# A minibinder interface on ubiquinone biosynthesis O-methyltransferase

The target was ubiquinone biosynthesis O-methyltransferase from Coxiella burnetii.

Target sequence: MTPSEQNIDKEELAKFSDLAQDWWNPAGKMKPLHLINPVRLKYIEQQITLKGKHVLDVGCGGGLLSEALAKHGAIVTGVDMSESLIDVAKNHAEQQQLNINYQCQDIEILTKDAQRFDIITCMELLEHVPDPQRMIKNCAALIKPGGKLFFSTINRNFKAYLYTIVGAEYVFNLLPKGTHDYAQFIRPSELTQWAESGGLRLLDITGIHYHPLKNEFDLSRDVSVNYLACFTHE

Starting minibinder: SKEKIKRMPELFAMFPYKDLVLLFYLEVFGLSYKETGKLLGVSEEEVRKMAEDVDRKYGPIWKEILELDEEIEKEEQ

Predicted complex (target, then binder):
């Protein structure tokens, strides 16, 4: 029997790899990630103390969240399938004098090692992989008992379509056209069901809301567009 | 409906860029004319005139877009 096919969409990988050189430009094509990054960190800190914790950042990209976690005292491992994004992440962390273990690697390979993590983050990734349930299962295999897993993704409904695809991609040109595929958006009920089938329990779910006048994101009770979820392994 | 979702880019292509931005500020984000004016760099009165012009030109099309919202919500529940 041949090995399982990798859980990667090569077209999606190429799209984000092409953005590598502009990744750390807060006014560039990754501006939405720069704006949302403080909100993701704020959410995580509300759920768990970071100092001294071993964190796996899955789909770390060019390192925005990984560096924020490390600056708050976490011991961070970042993994991404894009060699160019990992190169950017390593270079930037070195310039910031941050010790982060970046690997250009499939998360499934890490499940074969003995290391397990206190915290796993998998942010804005599930809607870009062919098999999000398999991704969740791999994350569940890597978390310590009592550890916490954080996911963020985009809900599947008209409001989410309007805000992200039409608004962010076509009207305001905040993201390249074709960044998102509506069929790949994930309802909170789907995420919860997939996570529970992997032995996880939902602790919290919180929305993210964009404030155009302030040009800021913030946490919200409204999960209709972007949302964050925190799970634990029982 | 899946067919209507596939046609959405065509519906938005009917709007000039500036009119679409205005509609997003007013109808999607729910901003006031004054707040929209700050974002567009124009007066509240200028926004009011722009909104009246957009309503005259695009009101029926915008209603179609909102009706699609209702259809999607019913199908996804």
């Amino acid at each position: 029997m041949t090995p399982s096919e990798q859980n990667i969409d090569k077209e999606e990988l190429a799209k984000f790899s092409d953005l590598a050189q502009d990744w750390w430009n807060p006014a560039g094509k990754m501006k939405p990630l720069h704006l949302i990054n403080p909100v993701r960190l704020k959410y995580i800190e509300q759920q768990i103390t970071l100092k001294g914790k071993h964190v796996l950042d899955v789909g770390c990209g060019g390192g925005l969240l990984s560096e924020a976690l490390a600056k708050h005292g976490a011991i961070v491992t970042g993994v991404d399938m894009s060699e160019s994004l990992i190169d950017v992440a390593k270079n930037h962390a070195e310039q910031q004098q941050l010790n982060i273990n970046y690997q250009c690697q499939d998360i499934e390979i890490l499940t074969k090692d003995a290391q397990r993590f206190d915290i796993i983050t998998c942010m804005e990734l599930l809607e870009h992989v062919p098999d999000p349930q398999r991704m969740i299962k791999n994350c569940a295999a890597l978390i310590k008992p009592g550890g916490k897993l954080f996911f963020s993704t985009i809900n599947r409904n008209f409001k989410a379509y309007l805000y992200t695809i039409v608004g962010a991609e076509y009207v305001f040109n905040l993201l390249p056209k074709g960044t998102h595929d509506y069929a790949q958006f994930i309802r909170p009920s789907e995420l919860t069901q997939w996570a529970e089938s992997g032995g996880l329990r939902l602790l919290d779910i919180t929305g993210i809301h964009y404030h155009p006048l302030k040009n800021e994101f913030d946490l919200s009770r409204d999960v209709s567009v972007n949302y964050l979820a925190c799970f634990t392994h029982e | 409906s899946k067919e209507k979702i596939k046609r959405m880019p065509e519906l938005f292509a009917m709007f000039p860029y500036k009119d679409l931005v205005l509609l997003f500020y007013l109808e999607v984000f729910g901003l006031s004319y004054k707040e929209t004016g700050k974002l567009l760099g124009v007066s509240e009165e200028e926004v009011r005139k722009m909104a009246e012009d957009v309503d005259r030109k695009y009101g029926p099309i915008w209603k179609e877009i909102l009706e699609l919202d209702e259809e999607i919500e019913k199908e996804e529940q």

All structures and binding outcomes here were computed predictions, not measurements.

## Helices 1 and 2 at the hydrophobic surface

The first variant combined F24W and L31I. Binder F24, on helix 2, lay against target L162, V166, G167, V171 and F172, while loop residue L31 grazed target P212. The pair was predicted to make the design bind worse, so the start remained the incumbent, the best design so far. No reliable bound structure emerged. Tryptophan may have been too bulky, but its effect could not be separated from that of L31I.

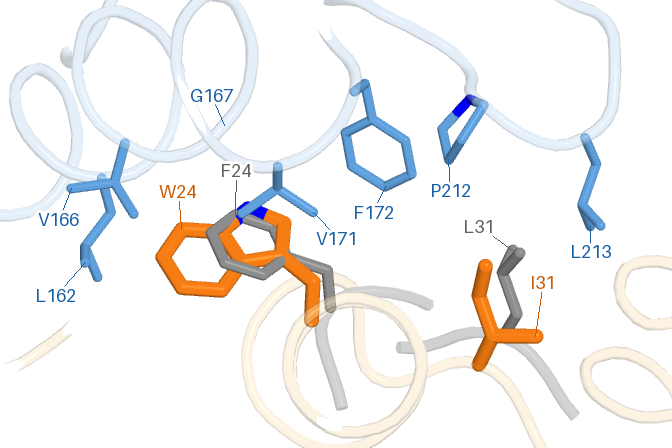
F24W and L31I, with old side chains gray, new ones orange, and target residues including L162, F172 and P212 blue. Throughout, dashed lines are the polar contacts of just the one model drawn; the discussion ignores those that don't recur across predictions.

Next came P9F and F24I. Binder P9, on helix 1, only brushed target Y161, while F24 covered the patch around target V166. Put simply, the binder was predicted to stick more tightly, and it became the incumbent. In a shifted pose, F9 reached target Y161, G178, T179 and Y182, and I24 met target L162, I165 and V166. Either the added aromatic surface or the slimmer residue at 24 could have helped.

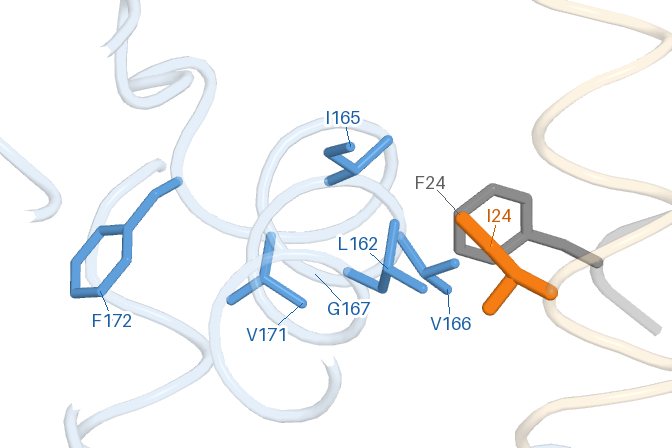
F24I beside target L162, I165, V166 and F172.

F9W and F12L both altered helix 1, where F9 lay among target Y161, G178, T179 and Y182, and F12 touched target F158, Y161 and L162. This binder roughly matched the incumbent in predicted binding and was not kept. W9 lost target Y182 and L12 lost target L162, but the remaining packing apparently sufficed.

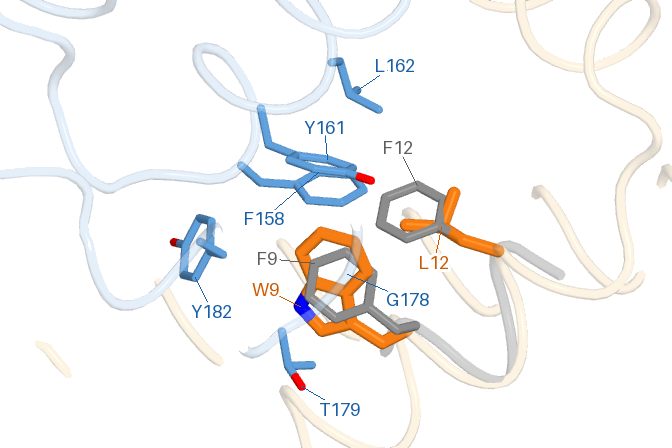
F9W and F12L near target F158, Y161, L162 and Y182.

F9A removed the same binder ring from beside target Y161 and Y182, while E27Y changed a helix 2 residue with no stable contact. Together they had essentially no predicted effect, and the incumbent stayed. A9 retained only target Y161, and Y27 skimmed target K159. The binder shifted, letting its Y17 pack on target Y170 and V171 and hydrogen-bond to the Y170 backbone, which may have offset the missing ring.

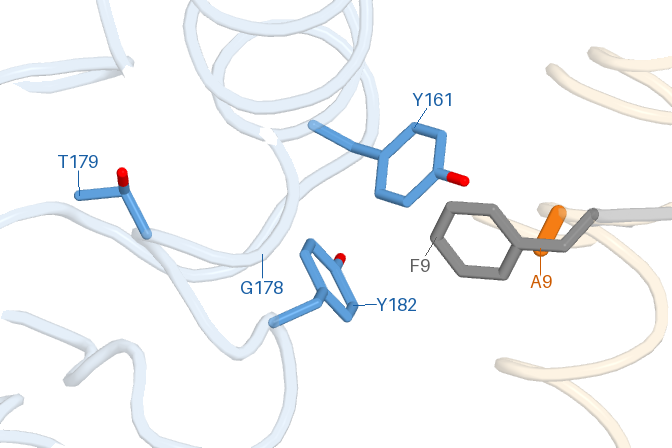
F9A facing target Y161, G178, T179 and Y182.

F9P replaced that ring with the original proline, and I72L changed a helix 4 residue that made no lasting contact. The variant was predicted to gain affinity and became the incumbent, now differing from the start by F24I and I72L. P9 rested on target Y161, and L72 lightly touched target Y182 and R187. The gain may have come from an accompanying shift that brought binder I5, M8 and L20 onto target A183, Y182 and L162, respectively.

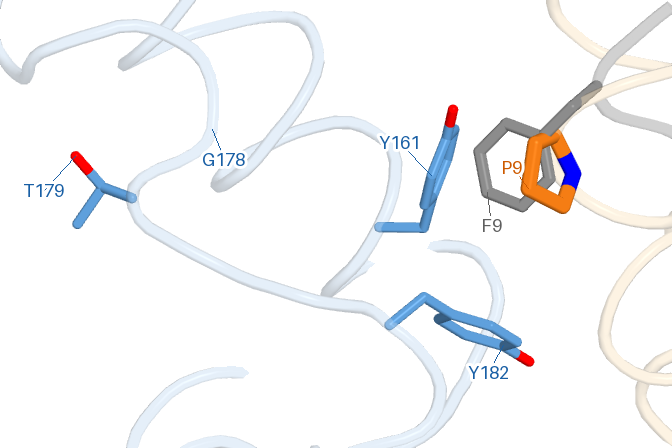
F9P beside target Y161, T179 and Y182.

F12M and V28W changed two binder residues sharing target L162. F12 also touched target F158 and Y161, and V28, on helix 2, touched target K159 and Y163. The substitutions made predicted binding far worse and were dropped. The complex could not be modelled with confidence. Crowding by tryptophan was plausible, although F12M may have contributed.

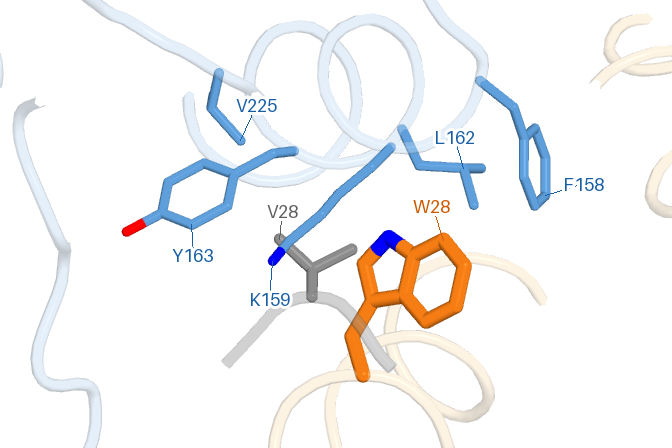
V28W among target K159, L162 and Y163.

## Helices 3 and 4 and the neighboring contacts

L20M was paired with E73Q. Binder L20, on helix 2, contacted target L162 and V166, while E73, on helix 4, leaned on target R187. The binder was expected to stick about as before, so neither was retained. M20 kept both partners, as might be expected of a similarly sized nonpolar residue. Q73 only grazed target N157 and R187, while the backbone of binder E76 gained a hydrogen bond to that arginine.

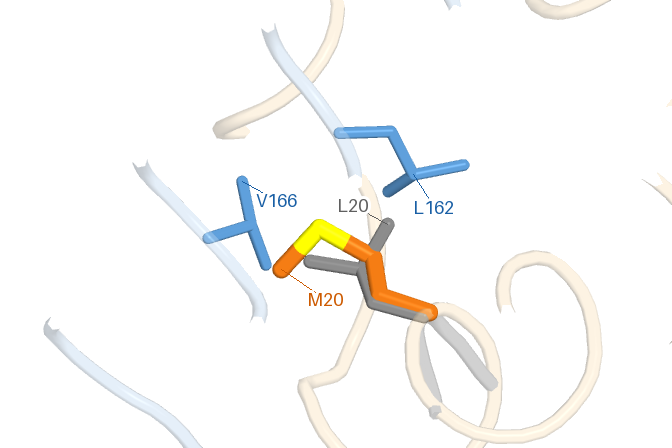
L20M against target L162 and V166.

The next variant carried E35V and L66F. Binder E35, on helix 3, rested on target L213, and L66, on helix 4, on target F158. It underperformed the incumbent in predicted binding and was set aside. Both new residues kept those partners, but binder L20 lost target L162, and binder L31 and L39 lost target P212. The more hydrophobic pair may thus have disturbed packing elsewhere.

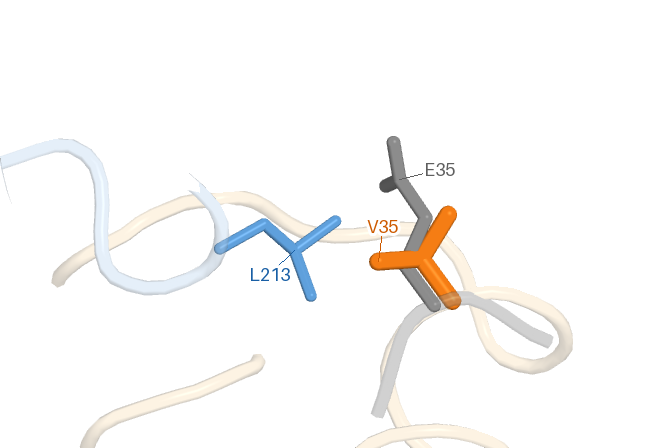
E35V next to target L213.

M8L and K38V followed. On helix 1, M8 touched target F158 and Y182, while on helix 3, K38 scarcely reached target L213. The computed effect was about neutral, leaving the incumbent in place. L8 added target Y161 and V38 settled onto target L213, but binder L20 and L31 lost target L162 and P212, respectively. Gains and losses possibly cancelled.

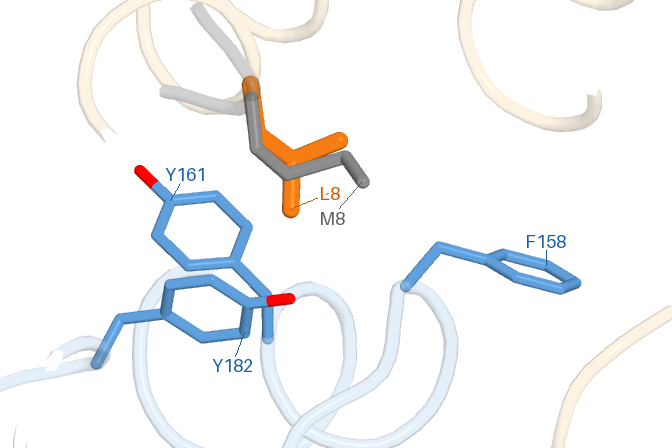
M8L among target F158, Y161 and Y182.

## The target's aromatic residues and their surroundings

P9F was then combined with I24T. In the incumbent, P9 touched target Y161 and I24 touched target L162. The variant was predicted to lose affinity and was discarded. F9 again added target G178, T179 and Y182, and T24 met target L162 and V166, but binder I5 left target Y182 and A183, and M8 left target F158. Placing a hydroxyl against nonpolar side chains may have been costly, as may the rearranged helix 1 contacts.

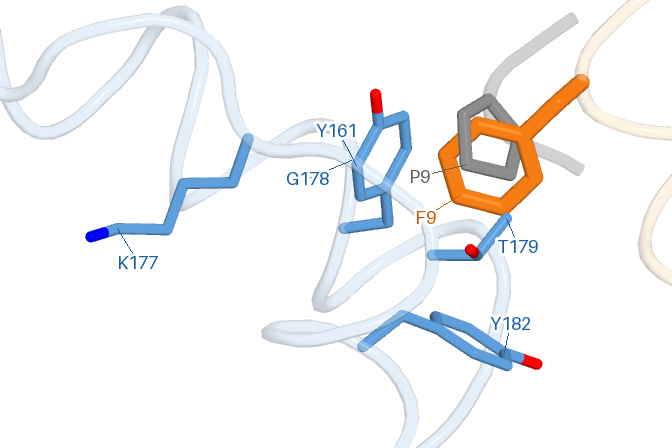
P9F near target Y161, G178, T179 and Y182.

P9L and L72W enlarged two binder residues, the proline on target Y161 and the leucine just within reach of target Y182 and R187. The design was predicted to bind far worse and was not kept. L9 added target Y182, and W72 spread across target R156, N157, Y182 and R187. However, binder M8 lost target F158 and Y182, and V28 lost target Y163, suggesting that the new bulk displaced more useful packing.

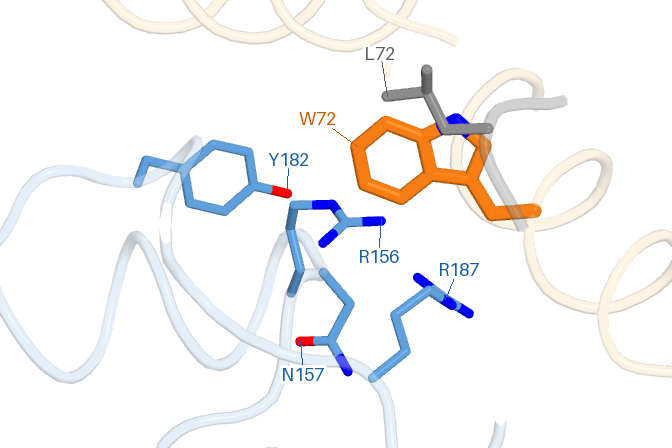
L72W beside target R156, N157, Y182 and R187.

L23I came with D69S. Binder L23, on helix 2, brushed target L162. D69, on helix 4, lay against target N157 and F158 and hydrogen-bonded to the F158 backbone. In short, this binder was predicted to stick much less tightly, and the incumbent stood. I23 packed against target L162, while S69 kept target F158 but lost N157 and the hydrogen bond. Serine was perhaps too short to replace the carboxylate as an anchor, though neither substitution was tested alone.

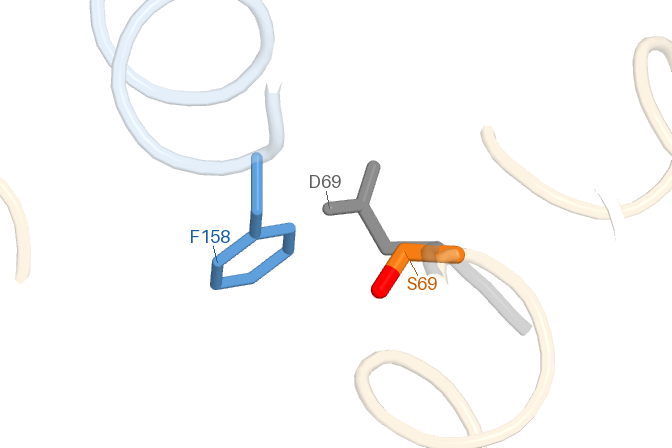
D69S at target F158, with the old binder superimposed on the new pose.

P9V and W62Q changed the binder's proline on target Y161 and its helix 4 tryptophan on target F158. The variant fell far short of the incumbent in predicted binding and was dropped. There was no dependable pose to inspect. Since position 9 had accepted varied residues, losing the large aromatic surface at 62 seemed the likelier cause.

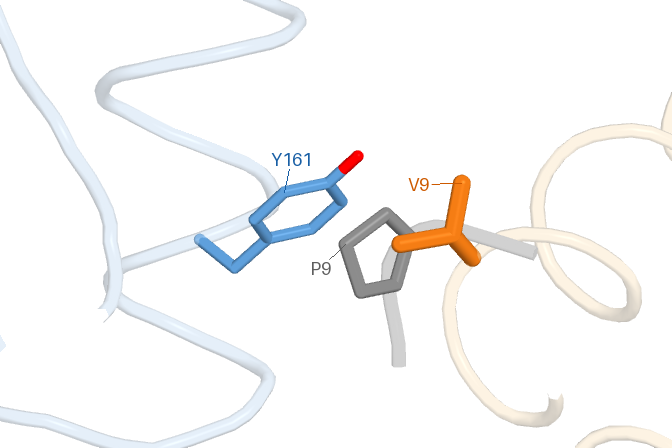
P9V beside target Y161.

## Helix 2 and its flanks

Y17E and I24L both lay on helix 2, where Y17 grazed target Y170 and I24 touched target L162. The pair was predicted to be strongly favorable, and the variant became the incumbent. L24 reached target L162, Y163 and V166, and binder F29 gained target V171. E17 packed against target Y170 despite the like charge of target E169 nearby. Leucine's shape may have suited this nonpolar patch better than isoleucine's, but the gain could be credited only to the pair.

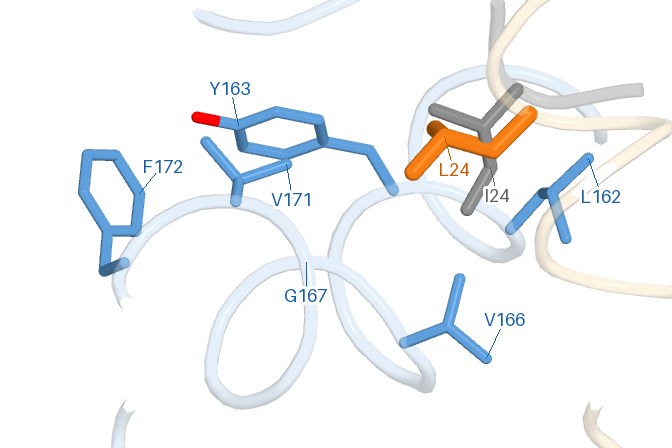
I24L against target L162, Y163 and V166.

P9I was tried with L39V. Binder P9 now touched target Y161 and Y182, and L39, on helix 3, touched target P212 and L213. The variant was expected to keep about the incumbent's affinity and was not adopted. I9 retained only target Y161, and V39 only target L213. New contacts, including a hydrogen bond from binder E17 to target Y170, may have compensated.

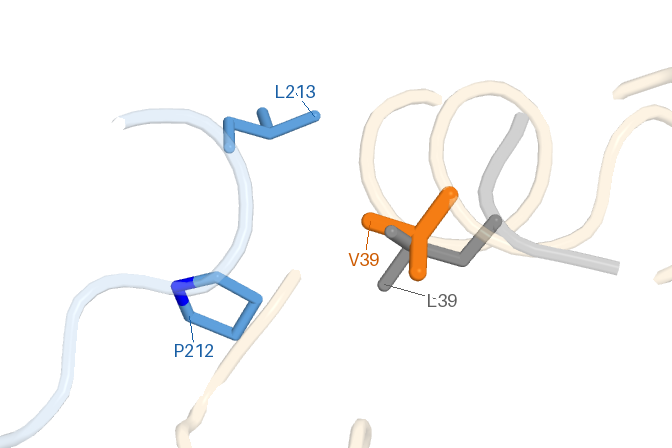
L39V beside target P212 and L213.

P9R and L24A replaced the binder's proline on target Y161 and Y182 and its leucine on target L162, Y163 and V166. They made little difference to predicted binding, and the incumbent remained. A24 touched only target L162, while R9 formed a salt bridge with target D181 and lay along Y182 and A183. That charge pairing might have repaid the lost hydrophobic packing.

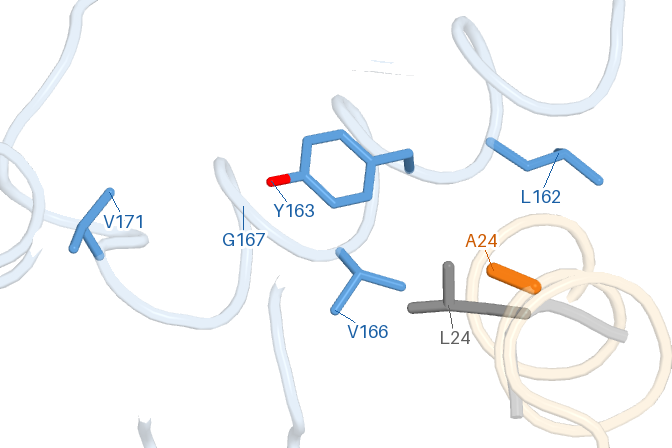
L24A facing target L162, Y163 and V166.

F12L and F29L removed two binder rings. F12 contacted target F158, Y161, L162 and I165, and F29, on helix 2, contacted target Y163, V171, Y210 and P212. The binder was predicted to stick less tightly, so both phenylalanines stayed. L12 kept only target Y161, L29 lost target V171, and binder E76 lost its salt bridges to target R156 and R187. F12L had been tolerated alongside F9W, so the cost may have reflected F29L or the changed surroundings.

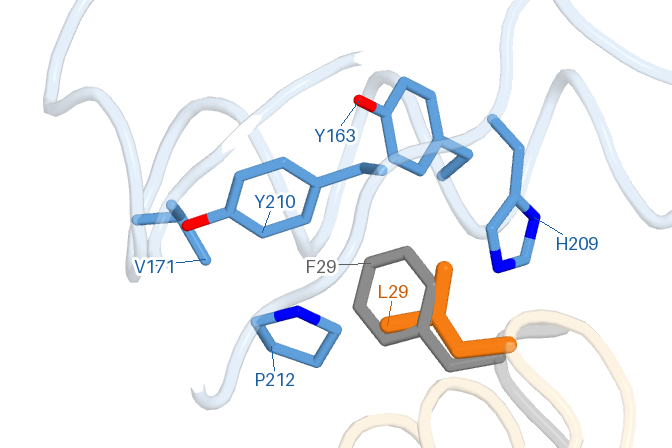
F29L among target Y163, V171, Y210 and P212.

E17M and V21L changed two helix 2 residues resting on target Y170, with E17 also near target E169. This binder roughly matched the incumbent in predicted binding and was not carried forward. Both new residues touched target V166 and Y170, but binder M8 lost target F158 and F29 lost target V171. Either the charge repulsion had been mild, or those losses masked its removal.

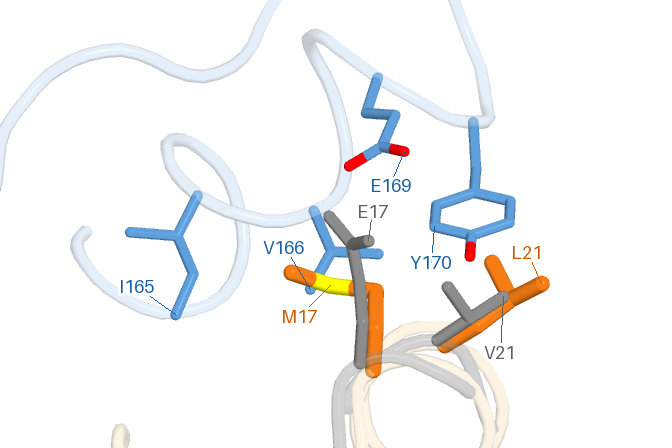
E17M and V21L near target V166, E169 and Y170.

## The interface as a whole

The best design carried Y17E, F24L and I72L, and was predicted to bind far better than the start, with a confidently modelled interface.

Final minibinder: SKEKIKRMPELFAMFPEKDLVLLLYLEVFGLSYKETGKLLGVSEEEVRKMAEDVDRKYGPIWKEILELDEELEKEEQ

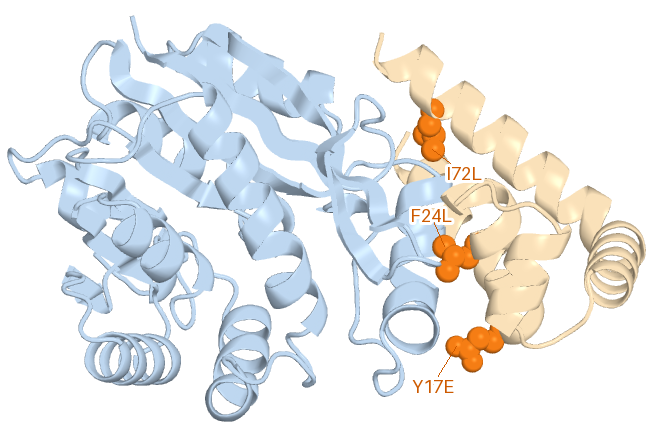
The final complex, with the target pale blue, the binder pale orange and side chains that differ from the start as orange spheres.

The predictions favored a mainly hydrophobic face over the target's helical stretch from F158 to V171, carried by binder F12, L20, V21, L24, V28 and F29. Medium-sized aliphatic residues at 24 featured in two improvements, while phenylalanines at 12 and 29 fared better than a pair of leucines. Binder M8, W62, I65 and L66 surrounded target F158 with nonpolar surface. Acidic residues supplied polar anchors, D69 to the backbone of target F158 and E76 to target R156 and R187. Binder position 9 was permissive, and 17 accepted glutamate or methionine.

The predictions disfavored variants with tryptophan at binder position 24, 28 or 72, threonine at 24, glutamine at 62, serine at 69, or E35V with L66F. Because substitutions came in pairs, advice on any single residue remained an inference. Overall, the models favored side chains that fitted the hydrophobic surface without dislodging the packing of their neighbors.